# Tuning a minibinder against a fungal UBC core domain

The starting design is a helical minibinder of 66 residues, aimed at a UBC core domain-containing protein from Pezizomycotina. Its third and fourth helices provide most of the interface. All structures and outcomes here come from computation, with nothing measured in the lab.

Target sequence: MAGSSRNASPIKRLMTELQTYQSDPNEALLELGPIDDDVMHWRAVMKGVVGTAYEGGRWLLDIHIPNAYPLSPPSIRFVTPICHPNVDFKTGEICLDTLKTAWTPALTITATMTTIHQLLTSAEPDSPLNVDVAQLFRIGDEIGAQSLIRFYTETERI

Starting binder: MSIYEFYNFSYDELVKRIEELYKKLGDERALSKLREYVSEGRLTNRALAHIAYLAEEKLERKEREQ

Computed backbone of the complex, before any changes:
């Protein structure tokens, strides 16, 4: 019972994940790692998806890692505003089940970033956090939705 | 103002309103991009209405925080 928790220190696990990322960086990211040597608080810089309205975009994400990691998921939000149906424009909150009910301890910070990057092109229209852009998609105004996404990709980037 | 009210604005009224909002916000990049997109016909009336709504909401938040 207690022995396995002491062998699974979140700090050691997180430093291993960082080393793995540094030796084989994720193509979706320009940056991933601790802020000011705080291993429980990371930042990432995510690139937009080529061939989409997000192309050329760059977004800062804030990552808070709980003491129970990896038994509990990281808390991840967009600091740089992004126009996406499943991301709250004002708070950066991400509606993604991998961050909540579908989290498993086998997942890593890097794997989670890949899933968020895939979300950029695979929105879930039935569970929006940005009702305005989701509404454009729902009524079939694809040009309006894409132009809005593109506008914010260029105006709100780092 | 509600997003629905902005849907009743003409294209030109929306552009003028957004320019005023971005000026008050001091967002020169957004102002420049708005003008570029408008000149190139890249923004629909509905997209402009959403931009106006979010810019107004951002300004209201900034003013409440002061």
């Amino acid at each position: 019972m207690a022995g396995s928790s002491r062998n699974a220190s979140p700090i050691k696990r997180l430093m291993t994940e960082l080393q793995t990322y540094q030796s084989d960086p994720n193509e979706a990211l320009l940056e991933l790692g601790p802020i000011d040597d705080d291993v429980m608080h990371w930042r990432a810089v995510m690139k937009g998806v080529v061939g989409t309205a997000y192309e050329g975009g760059r977004w800062l994400l804030d990552i808070h890692i709980p003491n129970a990691y990896p038994l509990s998921p990281p808390s991840i939000r967009f600091v740089t505003p992004i126009c996406h149906p499943n991301v709250d424009f004002k708070t950066g909150e991400i509606c993604l089940d991998t961050l909540k009910t579908a989290w498993t301890p086998a997942l890593t910070i890097t794997a989670t970033m890949t899933t968020i990057h895939q979300l950029l092109t695979s929105a879930e229209p039935d569970s929006p956090l940005n009702v305005d852009v989701a509404q454009l998609f729902r009524i079939g105004d694809e040009i309006g939705a894409q132009s809005l996404i593109r506008f914010y990709t260029e105006t709100e980037r780092i | 103002m509600s997003i629905y009210e902005f849907y009743n604005f003409s294209y030109d009224e929306l552009v003028k309103r957004i320019e005023e909002l971005y000026k008050k916000l001091g967002d020169e990049r957004a102002l420049s991009k708005l003008r570029e997109y408008v000149s190139e016909g890249r923004l629909t009336n509905r997209a402009l209405a959403h931009i106006a709504y979010l810019a107004e909401e951002k300004l209201e938040r900034k003013e409440r925080e002061q």

Binder helix 3 lies along the target's C-terminal helix, against Phe151, Glu154 and Thr155. Binder helix 4 covers target Leu136, Leu148 and Tyr152, then runs on toward Phe89 and Lys90. Throughout, residues numbered up to 66 belong to the binder, and higher numbers to the target.

Each step makes its substitutions in the incumbent, the best design so far, and is compared with it.

## Step 1: glutamate in place of Arg46, lysine in place of Glu57

Predicted affinity is lower, so the starting design stays. Both substitutions reverse a charge on helix 4. Arg46 rests against target Leu136 and Ile139, whereas glutamate loses those contacts and brings a negative charge near Asp141. Lys57 gives up the salt bridge to target Lys90. Either mismatch could contribute.

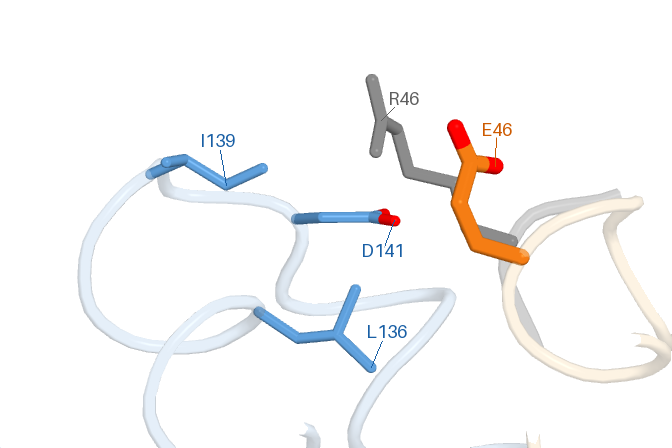
Glutamate in place of Arg46 near Leu136, Ile139 and Asp141, with the old side chain gray, the new one orange and target residues blue. In every panel, a dashed line is a polar contact in that particular model; the discussion ignores those that don't recur across predictions.

## Step 2: methionine in place of Ala30, tryptophan in place of Ile51

The result is a large predicted loss, and the pair is dropped. Ala30, on helix 3, normally meets target Thr155, while Ile51, on helix 4, nestles among Leu148, Phe151 and Tyr152. The variant cannot be placed reliably on the target, so crowding by the larger side chains is only a guess.

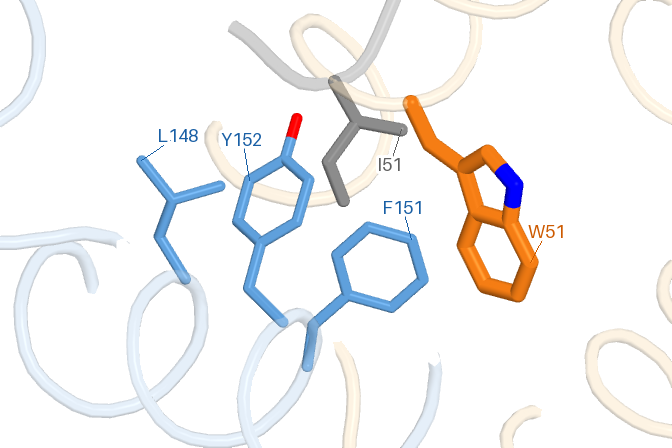
Tryptophan in place of Ile51, with target Leu148, Phe151 and Tyr152.

## Step 3: asparagine in place of Arg29, histidine in place of Lys33

This pair is predicted to weaken binding and is not kept. On helix 3, Arg29 hydrogen-bonds to the backbone of target Arg157, and Lys33 lies across Phe151 while forming a salt bridge with Glu154. Asn29 only grazes the target, and His33 loses both Phe151 and the bridge. The replacements probably lack the reach and positive charge these contacts use.

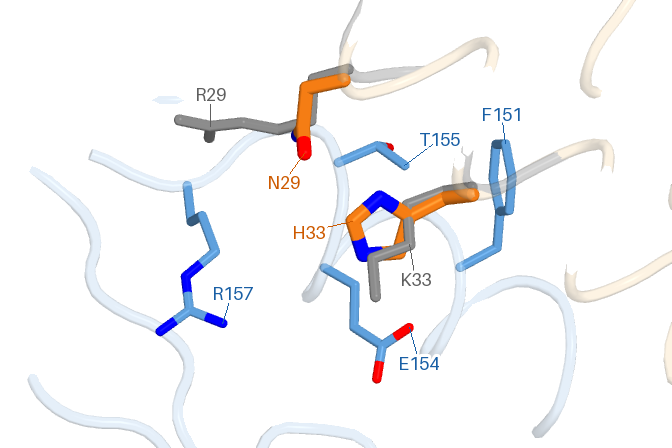
Asparagine in place of Arg29 and histidine in place of Lys33, with target Phe151, Glu154, Thr155 and Arg157.

## Step 4: threonine in place of Arg29, tryptophan in place of Leu34

The modelled interaction gets much weaker, leaving the incumbent unchanged. Thr29 has no lasting hold on the target. Further along helix 3, Trp34 touches target Phe151 just as leucine does, so its bulk finds no new partner. Arg46 also slips off Ile139, which may reflect a shift in the fit.

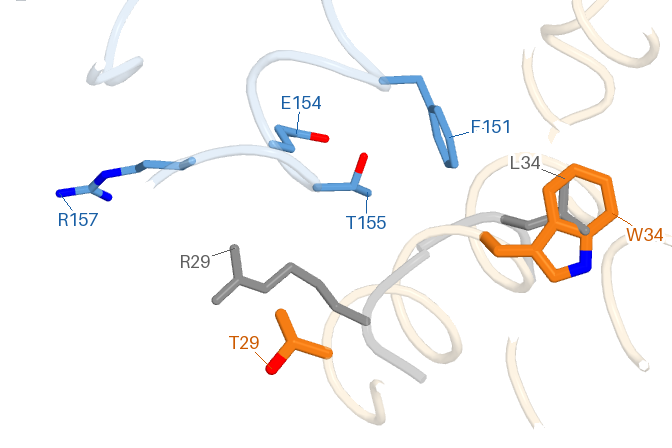
Threonine in place of Arg29 and tryptophan in place of Leu34, with target Phe151, Glu154, Thr155 and Arg157.

## Step 5: glutamate in place of Asp27, arginine in place of Thr44

By the model, this variant is far less likely to bind, and it is discarded. Both positions sit in loops, Asp27 near the similarly charged target Glu156 and Thr44 brushing Asp141 and Gly144. Arginine might seem a natural partner for Asp141, but no dependable binding arrangement emerges, and the contacts cannot explain the loss.

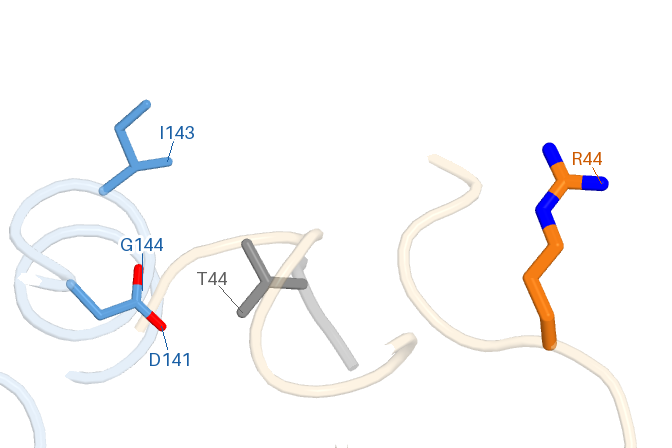
Arginine in place of Thr44, laid onto the earlier design's pose, with target Asp141, Ile143 and Gly144.

## Step 6: proline in place of Arg42, lysine in place of Ala47

Predicted affinity falls, and neither substitution is retained. Pro42 removes a loop charge near target Arg150 and makes a backbone hydrogen bond to Ser147. On helix 4, Lys47 reaches Gly144, Ser147 and Leu148, which alanine only skims. However, Leu43 loses Ser147, and Arg46 loses Leu136 and Ile139, so the new contacts seem to come at their neighbors' expense.

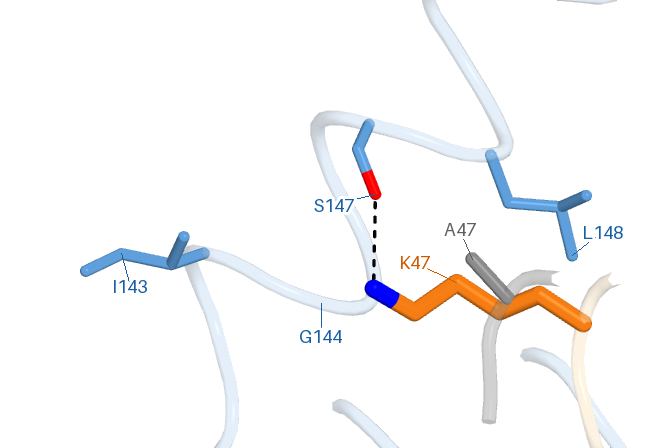
Lysine in place of Ala47, with target Ile143, Gly144, Ser147 and Leu148.

## Step 7: asparagine in place of Asp27, tyrosine in place of His50

Predicted affinity is higher, and this variant becomes the incumbent. His50, on helix 4, touches target Asp132, Leu136 and Leu148. Tyrosine lets go of Leu136 but adds Val133, Tyr152 and Asn130, with a hydrogen bond to the last. Binder Ile3 also comes against Asp132.

A larger ring with a polar tip plausibly suits this partly hydrophobic pocket. Asn27 makes no persistent contact but removes a negative charge near target Glu156, so either substitution may be helping.

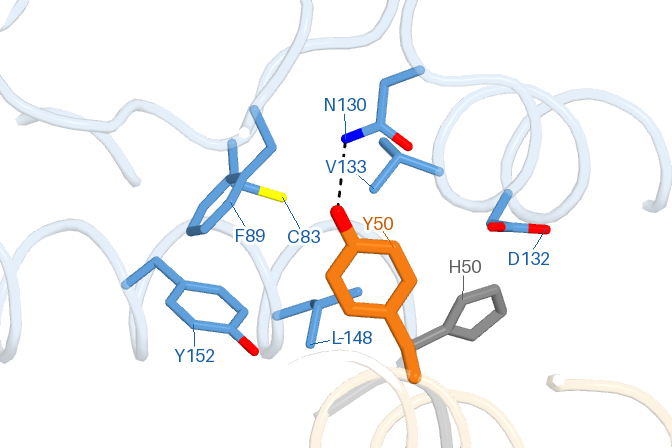
Tyrosine in place of His50, with target residues including Asn130, Asp132, Val133, Leu148 and Tyr152.

## Step 8: glutamine in place of Glu57 and of Arg61

Predicted affinity is essentially unchanged, so the incumbent from step 7 stands. Late in helix 4, Gln57 still touches target Lys90 but cannot form a salt bridge, while Gln61 removes a positive charge near that same lysine. The lost attraction and relieved repulsion may cancel, or neither may matter much.

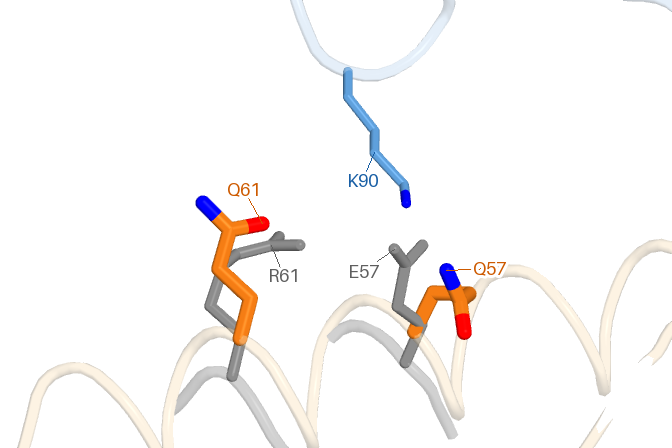
Glutamine in place of Glu57 and of Arg61, with target Lys90.

## Step 9: tyrosine in place of Arg29, asparagine in place of Leu43

The pair gives a predicted loss and is set aside. Tyr29 keeps target Thr155 but lacks arginine's hydrogen bond to the backbone. In the loop, polar Asn43 makes only faint contact with Ser147, where leucine sits snugly. New links from Glu40 to target Arg150 and from Thr44 to Asp141 apparently do not compensate.

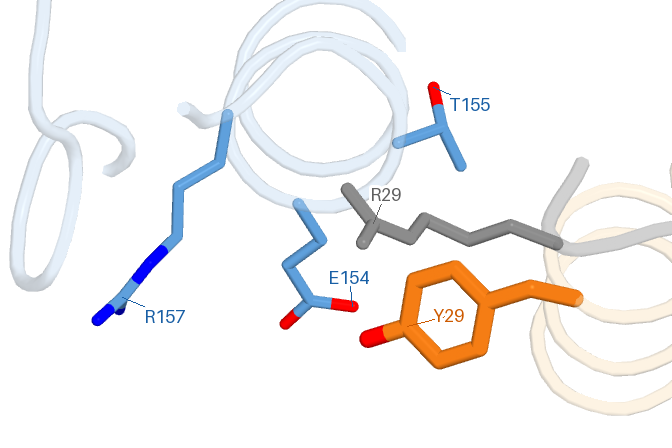
Tyrosine in place of Arg29, with target Glu154, Thr155 and Arg157.

## Step 10: glutamate in place of Lys33, phenylalanine in place of Glu57

Binding is predicted to weaken sharply, so the incumbent holds. Glu33 still touches target Phe151 and Thr155, but now faces Glu154 with the same charge. Phe57 leans on Lys90 without a salt bridge. Since step 8 tolerates losing that bridge, the reversal at position 33 is the likelier cause, though it is not isolated.

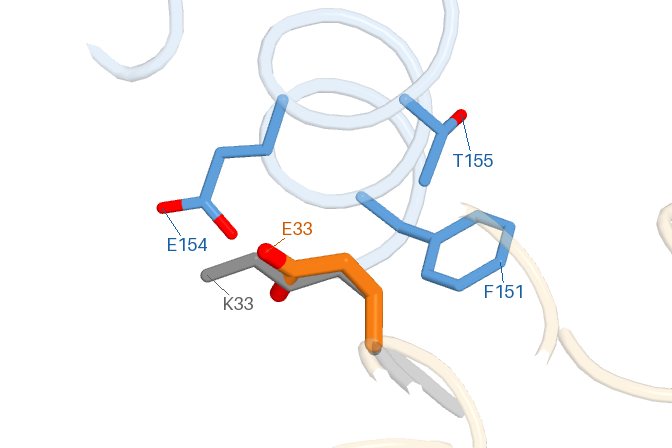
Glutamate in place of Lys33, with target Phe151, Glu154 and Thr155.

## Step 11: leucine in place of Arg42, phenylalanine in place of Tyr50

The modelled interaction gets weaker, and the variant is dropped. Phe50 keeps most of the ring's contacts but loses target Val133 and, lacking a hydroxyl, the hydrogen bond to Asn130. Leu42 relieves the repulsion with Arg150, yet Tyr37 loses its bond to that residue's backbone. The hydroxyl looks useful, although position 42 may share responsibility.

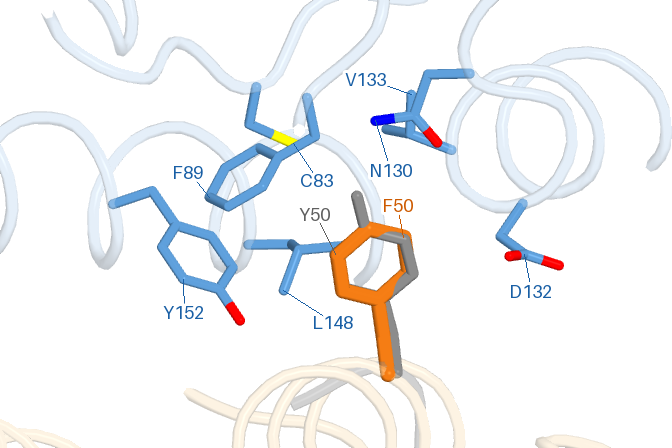
Phenylalanine in place of Tyr50, with target residues including Asn130, Asp132, Val133, Leu148 and Tyr152.

## Step 12: tryptophan in place of Tyr37 and of Arg46

A large predicted loss follows, and both original residues stay. Tyr37, on helix 3, covers target Phe151 and hydrogen-bonds to Glu154 and the Arg150 backbone. Tryptophan loses those bonds and Phe151. Trp46 retains Leu136 but not Ile139, and Tyr50 parts from Tyr152. Shape and well-placed polar groups seem to matter more here than ring size.

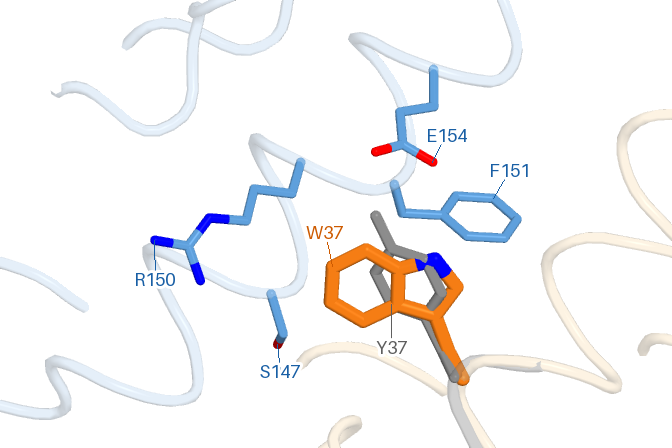
Tryptophan in place of Tyr37, with target Ser147, Arg150, Phe151 and Glu154.

## Step 13: methionine in place of Tyr50, alanine in place of Ile51

Predicted affinity is much lower, so nothing is carried forward. Met50 holds only target Asp132 and Leu148. Ala51 scarcely reaches Tyr152, where isoleucine also engages Leu148 and Phe151. Together they probably leave the hydrophobic center of the interface underfilled.

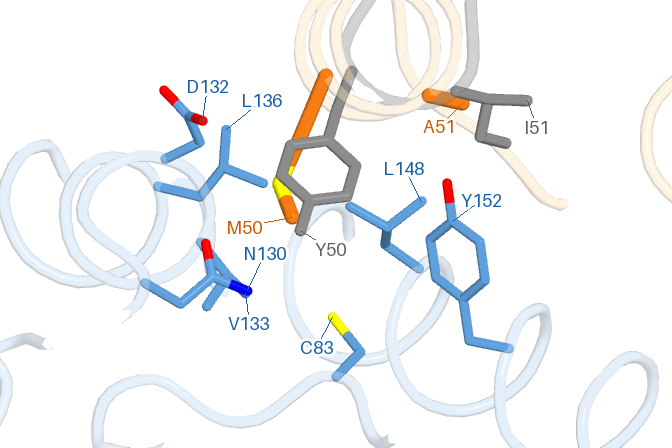
Methionine in place of Tyr50 and alanine in place of Ile51, with target residues including Asn130, Asp132, Leu148 and Tyr152.

## Step 14: lysine in place of Arg29, asparagine in place of Thr44

These substitutions are predicted to strengthen binding, making a new incumbent. Lys29 stays against target Thr155 and hydrogen-bonds to the backbone of Glu154 instead of Arg157. It preserves the long, positive donor that asparagine, threonine and tyrosine do not supply.

Asn44 trades threonine's contact with target Gly144 for a hydrogen bond to Asp141. Arg46 now forms a salt bridge with that aspartate, and Tyr50 reaches Cys83. The network around Asp141 is a plausible source of the gain, but credit cannot be divided between the substitutions.

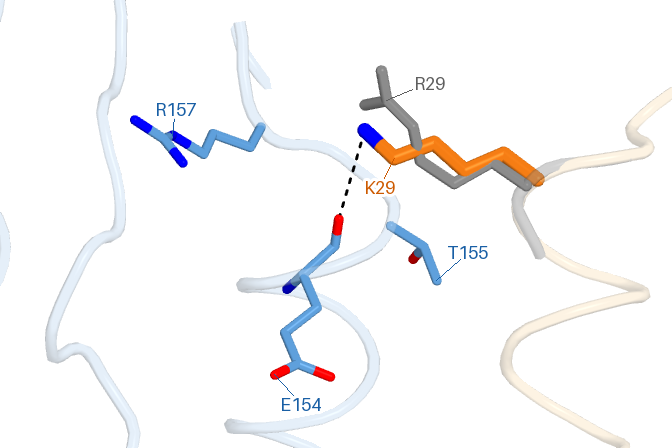
Lysine in place of Arg29, with target Glu154, Thr155 and Arg157.

## Step 15: leucine in place of Tyr22, serine in place of Asn44

By the model, binding becomes less likely, so the step 14 design remains. Tyr22 reaches target Phe151 from helix 2, but leucine does not, and Leu34 loses it too. Ser44 still hydrogen-bonds to Asp141, yet Arg46's salt bridge and Tyr50's contact with Cys83 disappear. Thinner cover over Phe151 and the reduced network could both contribute.

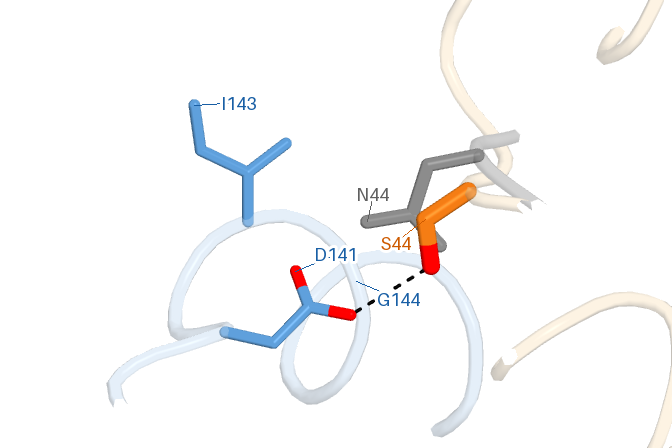
Serine in place of Asn44, with target Asp141, Ile143 and Gly144.

## Step 16: serine in place of Tyr37, tryptophan in place of Ile51

Predicted affinity drops steeply, and the incumbent is kept. Serine removes the ring that spans target Arg150, Phe151 and Glu154. As in step 2, a design carrying Trp51 has no trustworthy placement on the target. The repetition suggests too little room at position 51, though each case includes another substitution.

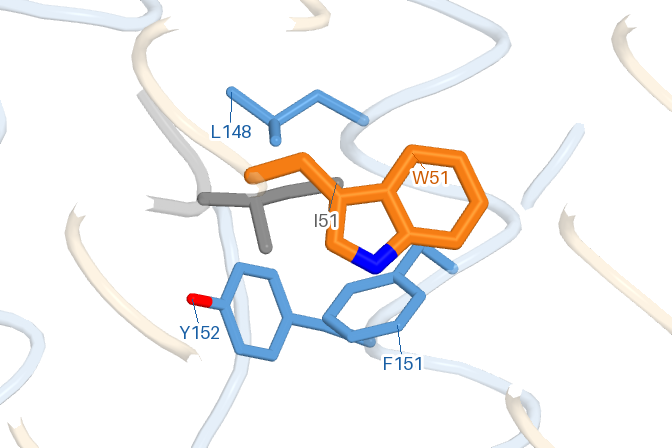
Tryptophan in place of Ile51, with target Leu148, Phe151 and Tyr152.

## Step 17: aspartate in place of Asn44, glutamine in place of Tyr50

The modelled interaction is far weaker, and the pair is discarded. Asp44 turns a hydrogen bond with target Asp141 into an encounter between negative charges. Gln50 retains only Asp132 and Leu148, much like methionine. Both flexible side chains seem unable to fill the space that the ring occupies.

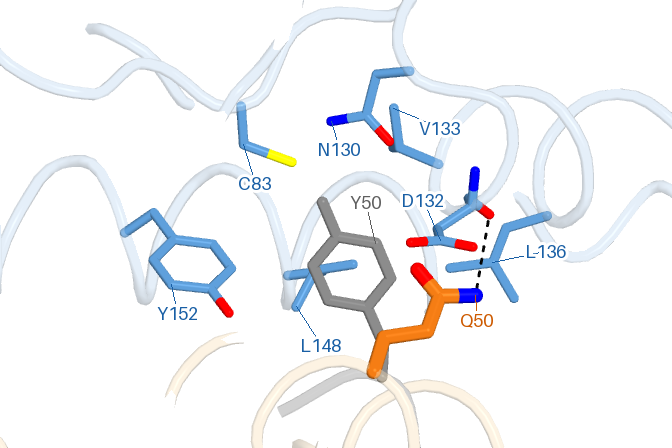
Glutamine in place of Tyr50, with target residues including Cys83, Asn130, Asp132, Val133, Leu148 and Tyr152.

## Step 18: lysine in place of Arg42, alanine in place of Arg46

This is a predicted loss, and the incumbent stays. Lys42 no longer sits near target Arg150 and only brushes Ser147. Ala46 gives up the Asp141 salt bridge and nearly all contact with Leu136 and Ile139, while Tyr50 loses Cys83. Arginine at position 46 probably serves through both its long stem and its charged tip.

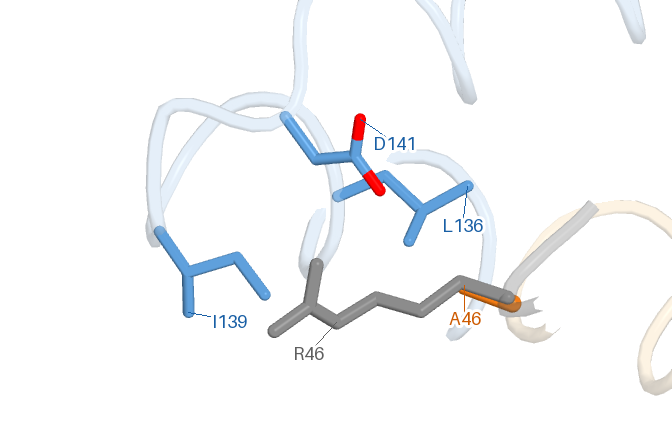
Alanine in place of Arg46, with target Leu136, Ile139 and Asp141.

## The resulting design

The best design overall comes from step 14, carrying Asn27, Lys29, Asn44 and Tyr50. Its predicted affinity is much higher than the starting design's, and its interface is modelled with confidence.

Final binder: MSIYEFYNFSYDELVKRIEELYKKLGNEKALSKLREYVSEGRLNNRALAYIAYLAEEKLERKEREQ

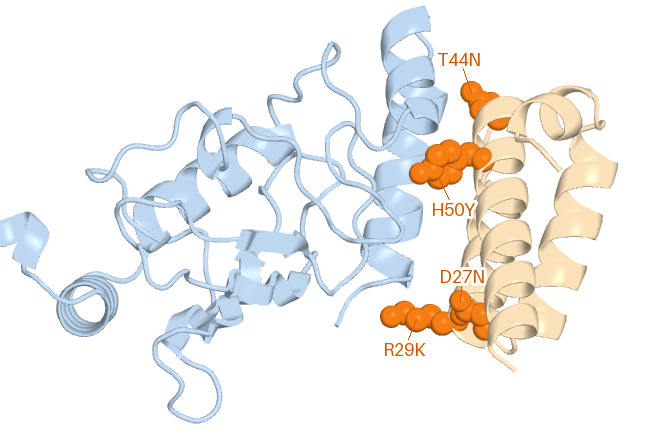
The whole final complex, with the target pale blue, the binder pale orange and side chains that differ from the start as orange spheres.

## What this target wants from a binder

The predictions favor close hydrophobic cover over target Leu148, Phe151 and Tyr152, supplied by binder Ile51, Tyr22, Leu34 and Leu54. They also favor tyrosine at positions 37 and 50, where a ring fills space and a hydroxyl can reach target Glu154 or Asn130.

Around that center, the preferred designs have long, positive side chains at positions 29 and 33 near target Glu154, and both Asn44 and Arg46 facing Asp141. Position 27 is neutral in them, and positions 57 and 61 tolerate glutamine together.

The predictions argue against negative charge at positions 33, 44 and 46, tryptophan at 34, 37, 46 or 51, and smaller side chains at 37, 46, 50 or 51. Because every substitution comes paired with another, these preferences are inferences from the combined pattern.